The target is a bacterial anti-sigma factor antagonist, a kind of protein that helps regulate transcription. Its binding site is a largely helical surface where leucine and isoleucine side chains lie among polar and positively charged residues, next to a loop with exposed backbone.

Target sequence: MAFQIESVIEDQVARLTLHGELDSLSARVFQTEIEKIANQPIDSLVLDMEELDFMSSAGLRVLIYSKQKIGPKLAIYIVKPQELIVDTLTKTGLQHSVTIVDQYPV

Starting sequence of the 91-residue minibinder: MDEIERILRRGRDAAREAGNPAYAGYSDEEIERLARRLRRMAREDPEGFRELMELPAFWPRISSGPQAWVVLFAMLLSALEEFEEAERRRR

Modelled complex:
């Protein structure tokens, strides 16, 4: 399944819907999208991961990059991540830097 | 001792202080081997490694405490594993 990313910005909330696998190649697409939305004030990044089957360390680094590029106070929400992705976030300790939710808005 | 090795040691030491068993058990010798593998990755994928090494300059400033260094250790390890798996697939 090819990686796809769709974005909608409303107010200061950027919602990105991720499909497929986020590996070292597709992480560049994810990073480019972050750079595009960073052209305006964003206080929340909402990542819908229900259809994301895998996330590499490159993808995790883009999560950190988002705070660097947009702002250190950026709130990151991860919607419906599959178990493999939850495991990766937990193993690395990044679960403390994001908010995992069943839906957004909560 | 180079920057890669310092980050790995600091992350291992931070994991020991925090009681995080995932990374606390690495010996100095194992860290030296990891550092050598990461230096090879840096030579063979310089762009990917450059992006990875932006993390140590940034992440500790916004994530306080020893957990920040555990995250950096975890990221270097995961990136190395992915790099080496990708090499095996290319043949």
């Amino acid at each position: 399944m090819a990686f796809q990313i769709e974005s909608v910005i409303e107010d200061q909330v950027a919602r990105l819907t991720l499909h497929g696998e986020l590996d070292s190649l597709s992480a560049r697409v994810f990073q480019t999208e972050i750079e595009k939305i960073a052209n305006q004030p964003i206080d929340s990044l909402v990542l819908d991961m229900e259809e994301l089957d895998f996330m590499s360390s490159a993808g995790l680094r883009v999560l950190i990059y988002s705070k660097q590029k947009i702002g250190p106070k950026l709130a990151i929400y991860i919607v419906k991540p599959q178990e493999l992705i939850v495991d990766t976030l937990t193993k690395t300790g990044l679960q403390h830097s994001v908010t995992i939710v069943d839906q957004y808005p909560v | 001792m180079d920057e890669i090795e310092r980050i790995l040691r600091r992350g291992r030491d931070a994991a020991r202080e925090a009681g995080n068993p995932a990374y606390a058990g690495y010996s100095d010798e194992e860290i030296e081997r990891l550092a050598r593998r990461l230096r090879r990755m840096a030579r063979e994928d310089p762009e990917g490694f450059r992006e990875l090494m932006e993390l140590p300059a940034f992440w500790p400033r916004i994530s306080s405490g020893p957990q920040a260094w555990v995250v950096l250790f975890a990221m270097l390890l995961s990136a190395l594993e992915e790099f080496e798996e990708a090499e095996r697939r290319r043949r």

All structures and effects on binding described here are a computational model's presumably sensible guesses, and none was measured.

In the starting design, the binder's third helix laid L55, F58, W59 and I62 across the target surface around I64, K67 and L94, while binder E51 formed a salt bridge with target R61. The fourth helix ran from binder V71, beside target G93 and L94, to binder E82, beside target S56 and S57. Each step made one edit to the binder and was compared with the baseline, the best design up to that point.

## Step 1: A79I

A79, in the binder's fourth helix, only grazed target S57. With isoleucine in its place, the design was predicted to bind far more weakly, and the edit was dropped. The variant had no reliably modelled pose, so its contacts could not be read. Isoleucine is bulkier than alanine and branches close to the backbone, so it may have crowded a spot where the helix approached the target closely.

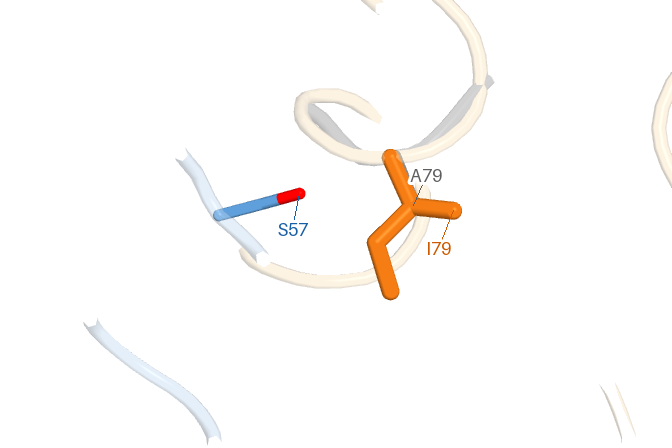
A79I beside target S57, laid onto the baseline pose, with the old side chain in gray, the new one in orange and the target in blue. Here and below, any dashes link polar atoms that lie close in one sampled model; the text follows the consensus of the predictions, so the two can differ.

## Step 2: W59F

Phenylalanine replaced W59, a third-helix residue that rested against target I64, L94 and S97. The edit was predicted to be severely damaging, and tryptophan stayed. No convincing complex emerged. Both residues are aromatic, but the smaller ring probably could not span the gap between the target's helix and loop.

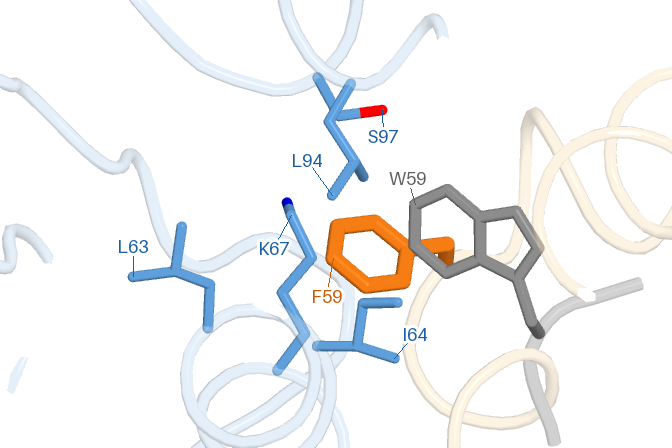
W59F overlaid on the baseline pose, among target residues including I64, L94 and S97.

## Step 3: I62W

One turn further along, binder I62 touched target K67 and P72, and this step changed it to tryptophan. Predicted binding was much weaker, so the baseline held. The binder could not be placed with confidence. A large, rigid ring may not fit where a compact side chain had nestled between a proline and the hydrocarbon stem of a lysine.

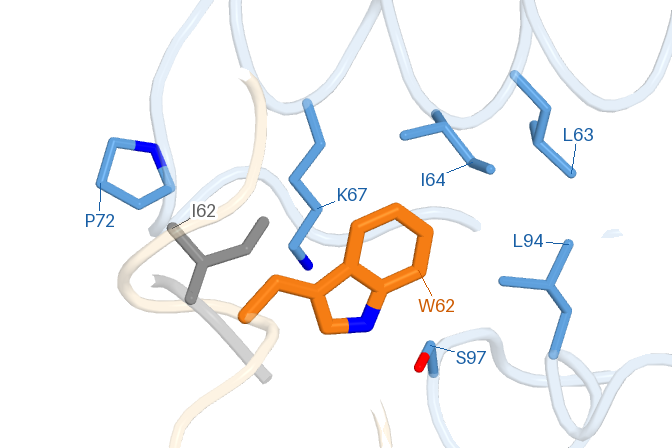
I62W with nearby target residues, including K67, P72 and S97.

## Step 4: L55A

Binder L55, which lay against target R61 and I64 from the third helix, was trimmed to alanine. This design was predicted to bind far more weakly and was set aside. Its placement on the target was uncertain. Alanine suits a helix well, so the likelier problem was the loss of nonpolar surface reaching toward the target.

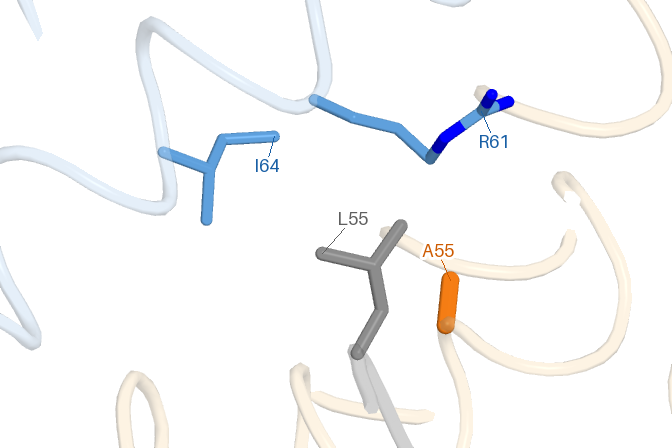
L55A opposite target R61 and I64.

## Step 5: L55D

The same leucine, with its contacts to target R61 and I64, next became aspartate. The prediction was again one of heavy damage, and leucine was retained. There was no dependable pose in which to look for a salt bridge to the arginine. Alanine and aspartate both lack leucine's hydrophobic reach, and a nearby opposite charge apparently could not make up for that.

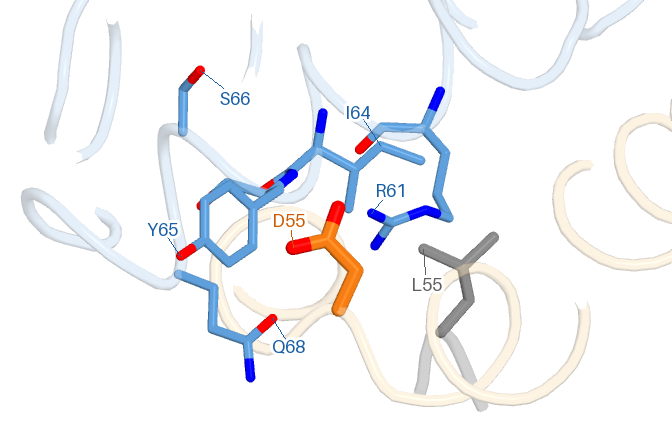
L55D superimposed on the baseline pose, near target R61, I64, Y65 and Q68.

## Step 6: I62Q

Glutamine was tried in place of binder I62, the neighbor of target K67 and P72. The variant was predicted to bind much more weakly and was not kept. It yielded no trustworthy arrangement of the two proteins. Taken with the tryptophan result, this suggested that the position needs a side chain that is both nonpolar and moderate in size.

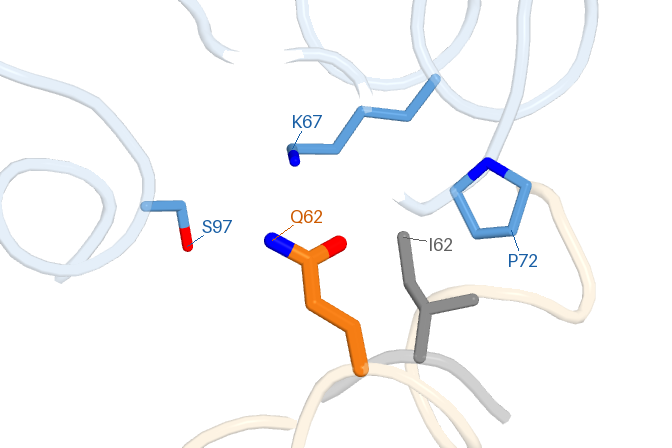
I62Q laid onto the baseline pose, with target K67, P72 and S97.

## Step 7: L52A

L52, in the binder's third helix, made only glancing contact with target R61. Changing it to alanine was predicted to be highly damaging, which left the baseline unchanged. The binding geometry became uncertain, and so marginal a contact hardly explains the loss. The leucine may have supported the binder's own fold.

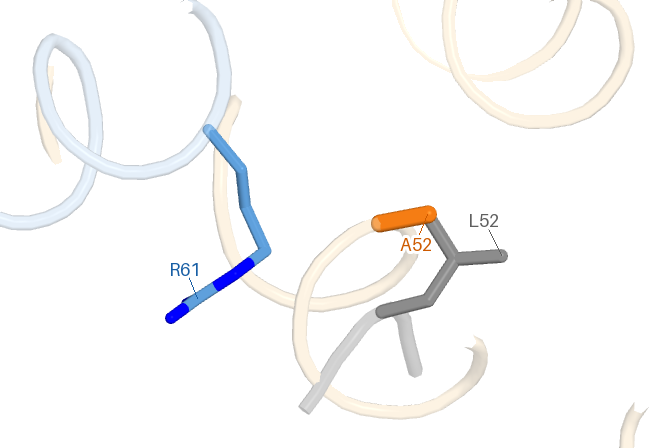
L52A and target R61, shown on the baseline pose.

## Step 8: V71T

Binder V71, in the fourth helix, sat against target G93 and L94 and was exchanged for threonine. The design was predicted to bind more tightly and became the baseline. T71 still touched target L94 and now hydrogen-bonded to the backbone of target T92. Elsewhere, binder W59 gained contact with target K67, and binder Q67 with target H96. Threonine has nearly the shape of valine, with a hydroxyl replacing a methyl, so it probably preserved the fit while giving the target's backbone a polar partner.

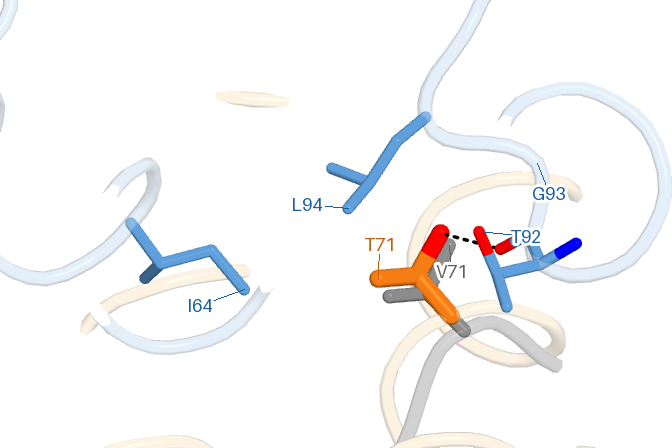
V71T with target I64, T92, G93 and L94.

## Step 9: Q67L

In the new baseline, Q67 of the binder's fourth helix leaned on target H96 and hydrogen-bonded to it. Leucine here was predicted to weaken binding greatly, and glutamine remained. The variant could not be confidently positioned. Leucine offers similar bulk but no side-chain hydrogen bonding, which suggests that the amide mattered.

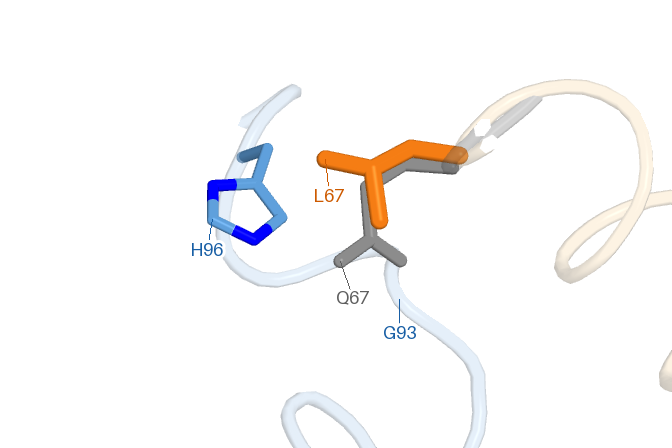
Binder edit Q67L overlaid on the baseline pose, beside target G93 and H96.

## Step 10: T71E

Glutamate replaced binder T71, which had bonded to the backbone of target T92 and touched target L94. The edit was predicted to be strongly damaging, so threonine was kept.

E71 formed a salt bridge with target K67, hydrogen-bonded to target S97 and contacted target I64 and L94. The pose shifted, and binder Y23 and Q67 gained hydrogen bonds to the target's backbone. However, binder L55 and F58 both lost target I64, and F58 also lost target K67. Accommodating the long, charged side chain probably cost more in hydrophobic packing than the new bonds repaid. An edit has to be judged across the whole interface.

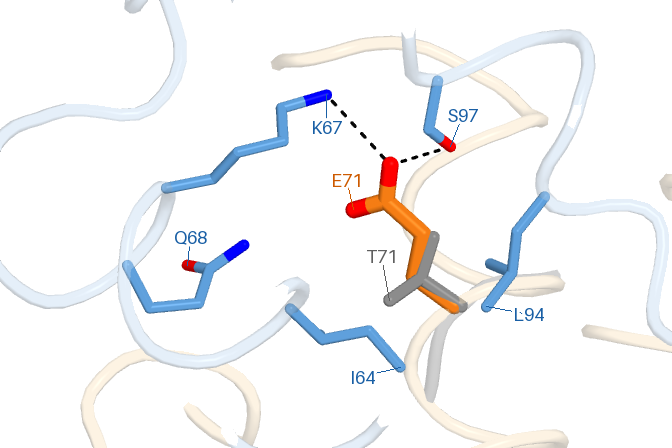
T71E among target I64, K67, L94 and S97, with the earlier binder laid onto the new pose.

## Step 11: A74K

Binder A74, tucked against target T92 from the fourth helix, was changed to lysine. Much weaker binding was predicted, and the edit was discarded. No credible pose was found. A space suited to a methyl group may have had neither the room nor the access to water that lysine needs, and target K91 nearby could have added repulsion.

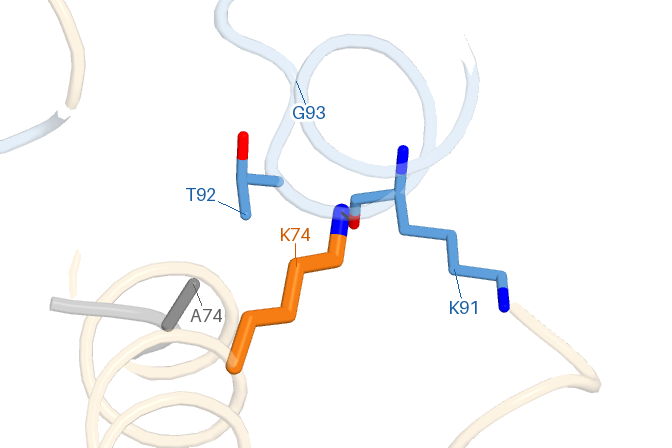
A74K facing target K91, T92 and G93.

## Step 12: A18L

A18, in the binder's first helix, had no consistent contact with the target. Replacing it with leucine was predicted to be advantageous, and the edit joined V71T in the baseline. L18 made no lasting target contact either, and binder W59 lost its contact with target K67, so the interface did not explain the gain. Better packing within the binder is one possibility.

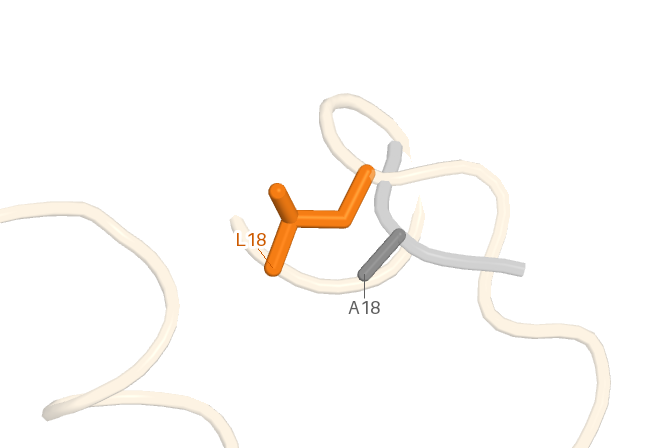
A18L in the binder, with no target residue near enough to be drawn.

## Step 13: M75L

Leucine was substituted for M75, a fourth-helix residue that in this baseline touched target L60 and R61. The variant was predicted to bind more weakly and was not carried forward. L75 kept the contact with target L60 but not R61, and binder E51 also stopped packing against that arginine. Methionine's longer, more flexible chain probably followed this surface better than a branched one.

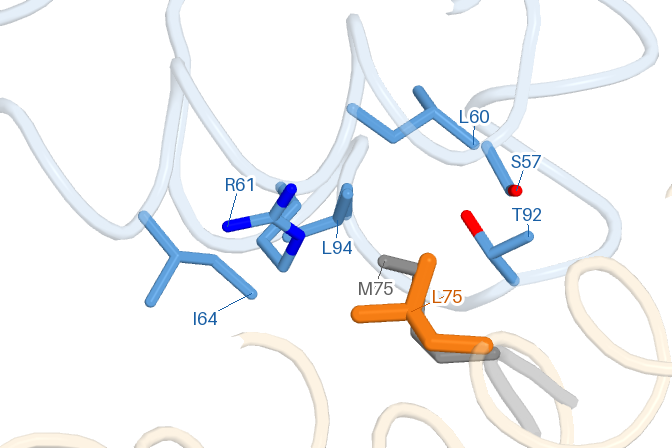
M75L amid target residues including L60, R61 and I64.

## Step 14: E82A

Binder E82, in the fourth helix, lay against target S56 and S57 and hydrogen-bonded to both the backbone and the side chain of S57. Cutting it back to alanine was predicted to be very damaging, and the baseline stood. The complex was no longer modelled with confidence. Alanine's side chain cannot form such bonds, so this end of the helix may have lost its anchor.

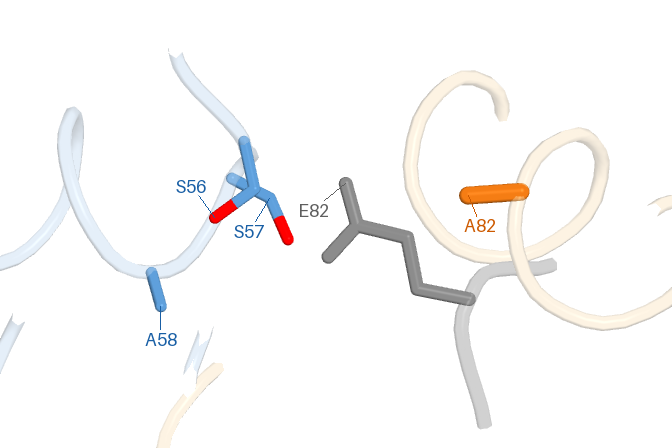
E82A next to target S56, S57 and A58.

## Step 15: P56V

P56 lay in the binder's third helix without any persistent target contact, and it was changed to valine. This design was predicted to bind more tightly and took over as the baseline.

V56 had no regular contact with the target either, but the pose moved. Binder L55 gained contacts with target Y65 and Q68, and binder N20 replaced Y23 in hydrogen-bonding to the backbone of target K91. Binder E51 lost a salt bridge with target R28 and its packing against target R61. Proline constrains the backbone and lacks the amide hydrogen used in helical bonding, so its removal may have let the helix settle differently against the target.

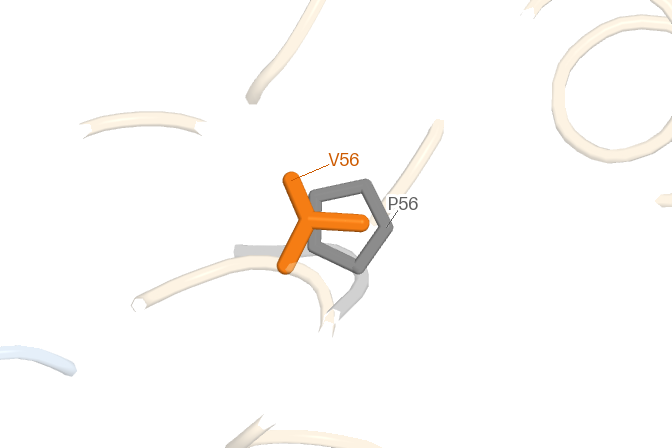
P56V in the binder, with the target too distant to appear.

## Step 16: V70H

Histidine replaced V70, which rested on target T92 from the binder's fourth helix. The design was predicted to bind far more weakly, so valine stayed. H70 only brushed target T92, and neighboring binder T71 lost a hydrogen bond to the backbone of target G93. The larger, more polar ring probably disturbed the close fit along this stretch.

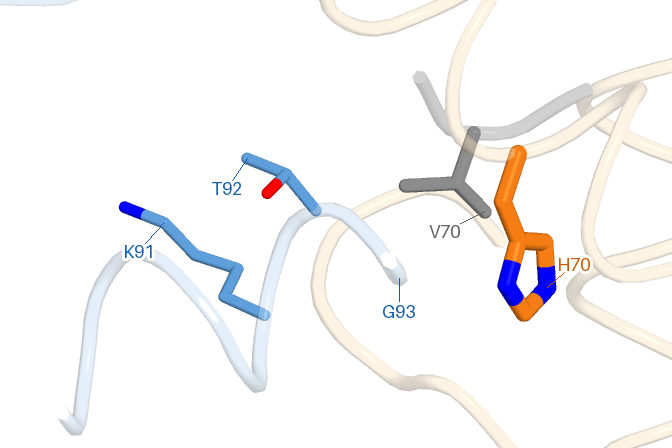
V70H alongside target K91, T92 and G93.

## The final design and what the target favors

The best design carried A18L, P56V and V71T. It had a confidently modelled interface and was predicted to bind far more tightly than the starting design.

Final sequence: MDEIERILRRGRDAARELGNPAYAGYSDEEIERLARRLRRMAREDPEGFRELMELVAFWPRISSGPQAWVTLFAMLLSALEEFEEAERRRR

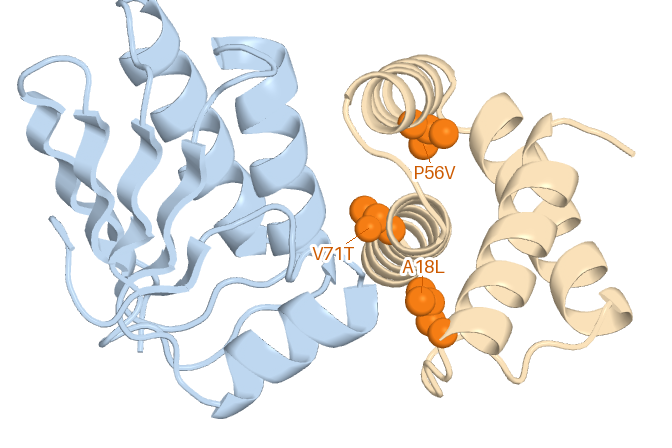
The final complex, with the target in pale blue, the binder in pale orange and the side chains changed by A18L, P56V and V71T as orange spheres.

The predictions favor a hydrophobic face on the binder's third helix, covering target I64 and its surroundings. That means leucine at binder position 55, tryptophan at 59 and a medium-sized nonpolar residue such as isoleucine at 62. Binder F58 shared this face but was never edited. Away from the main contacts, leucine at binder positions 18 and 52 and valine at 56 are preferred, possibly for their effects on the fold.

On the fourth helix, the predictions favor compact residues near target T92 to L94: valine at 70, alanine at 74 and, at 71, a threonine that can bond to the target's backbone. They also favor glutamine at 67 for target H96, a flexible methionine at 75 and a small residue at 79. Glutamate is preferred at 82, although that was tested before the final pose, in which it formed a salt bridge with target R61 and the untested binder S78 lay against target S57.

The changes to avoid, by these predictions, are shrinking the third helix's hydrophobic residues or making them polar, adding bulk at binder positions 62, 70, 74 or 79, and removing the polar groups at 67 or 82. A long, charged residue at 71 is also disfavored, even when it finds a salt bridge.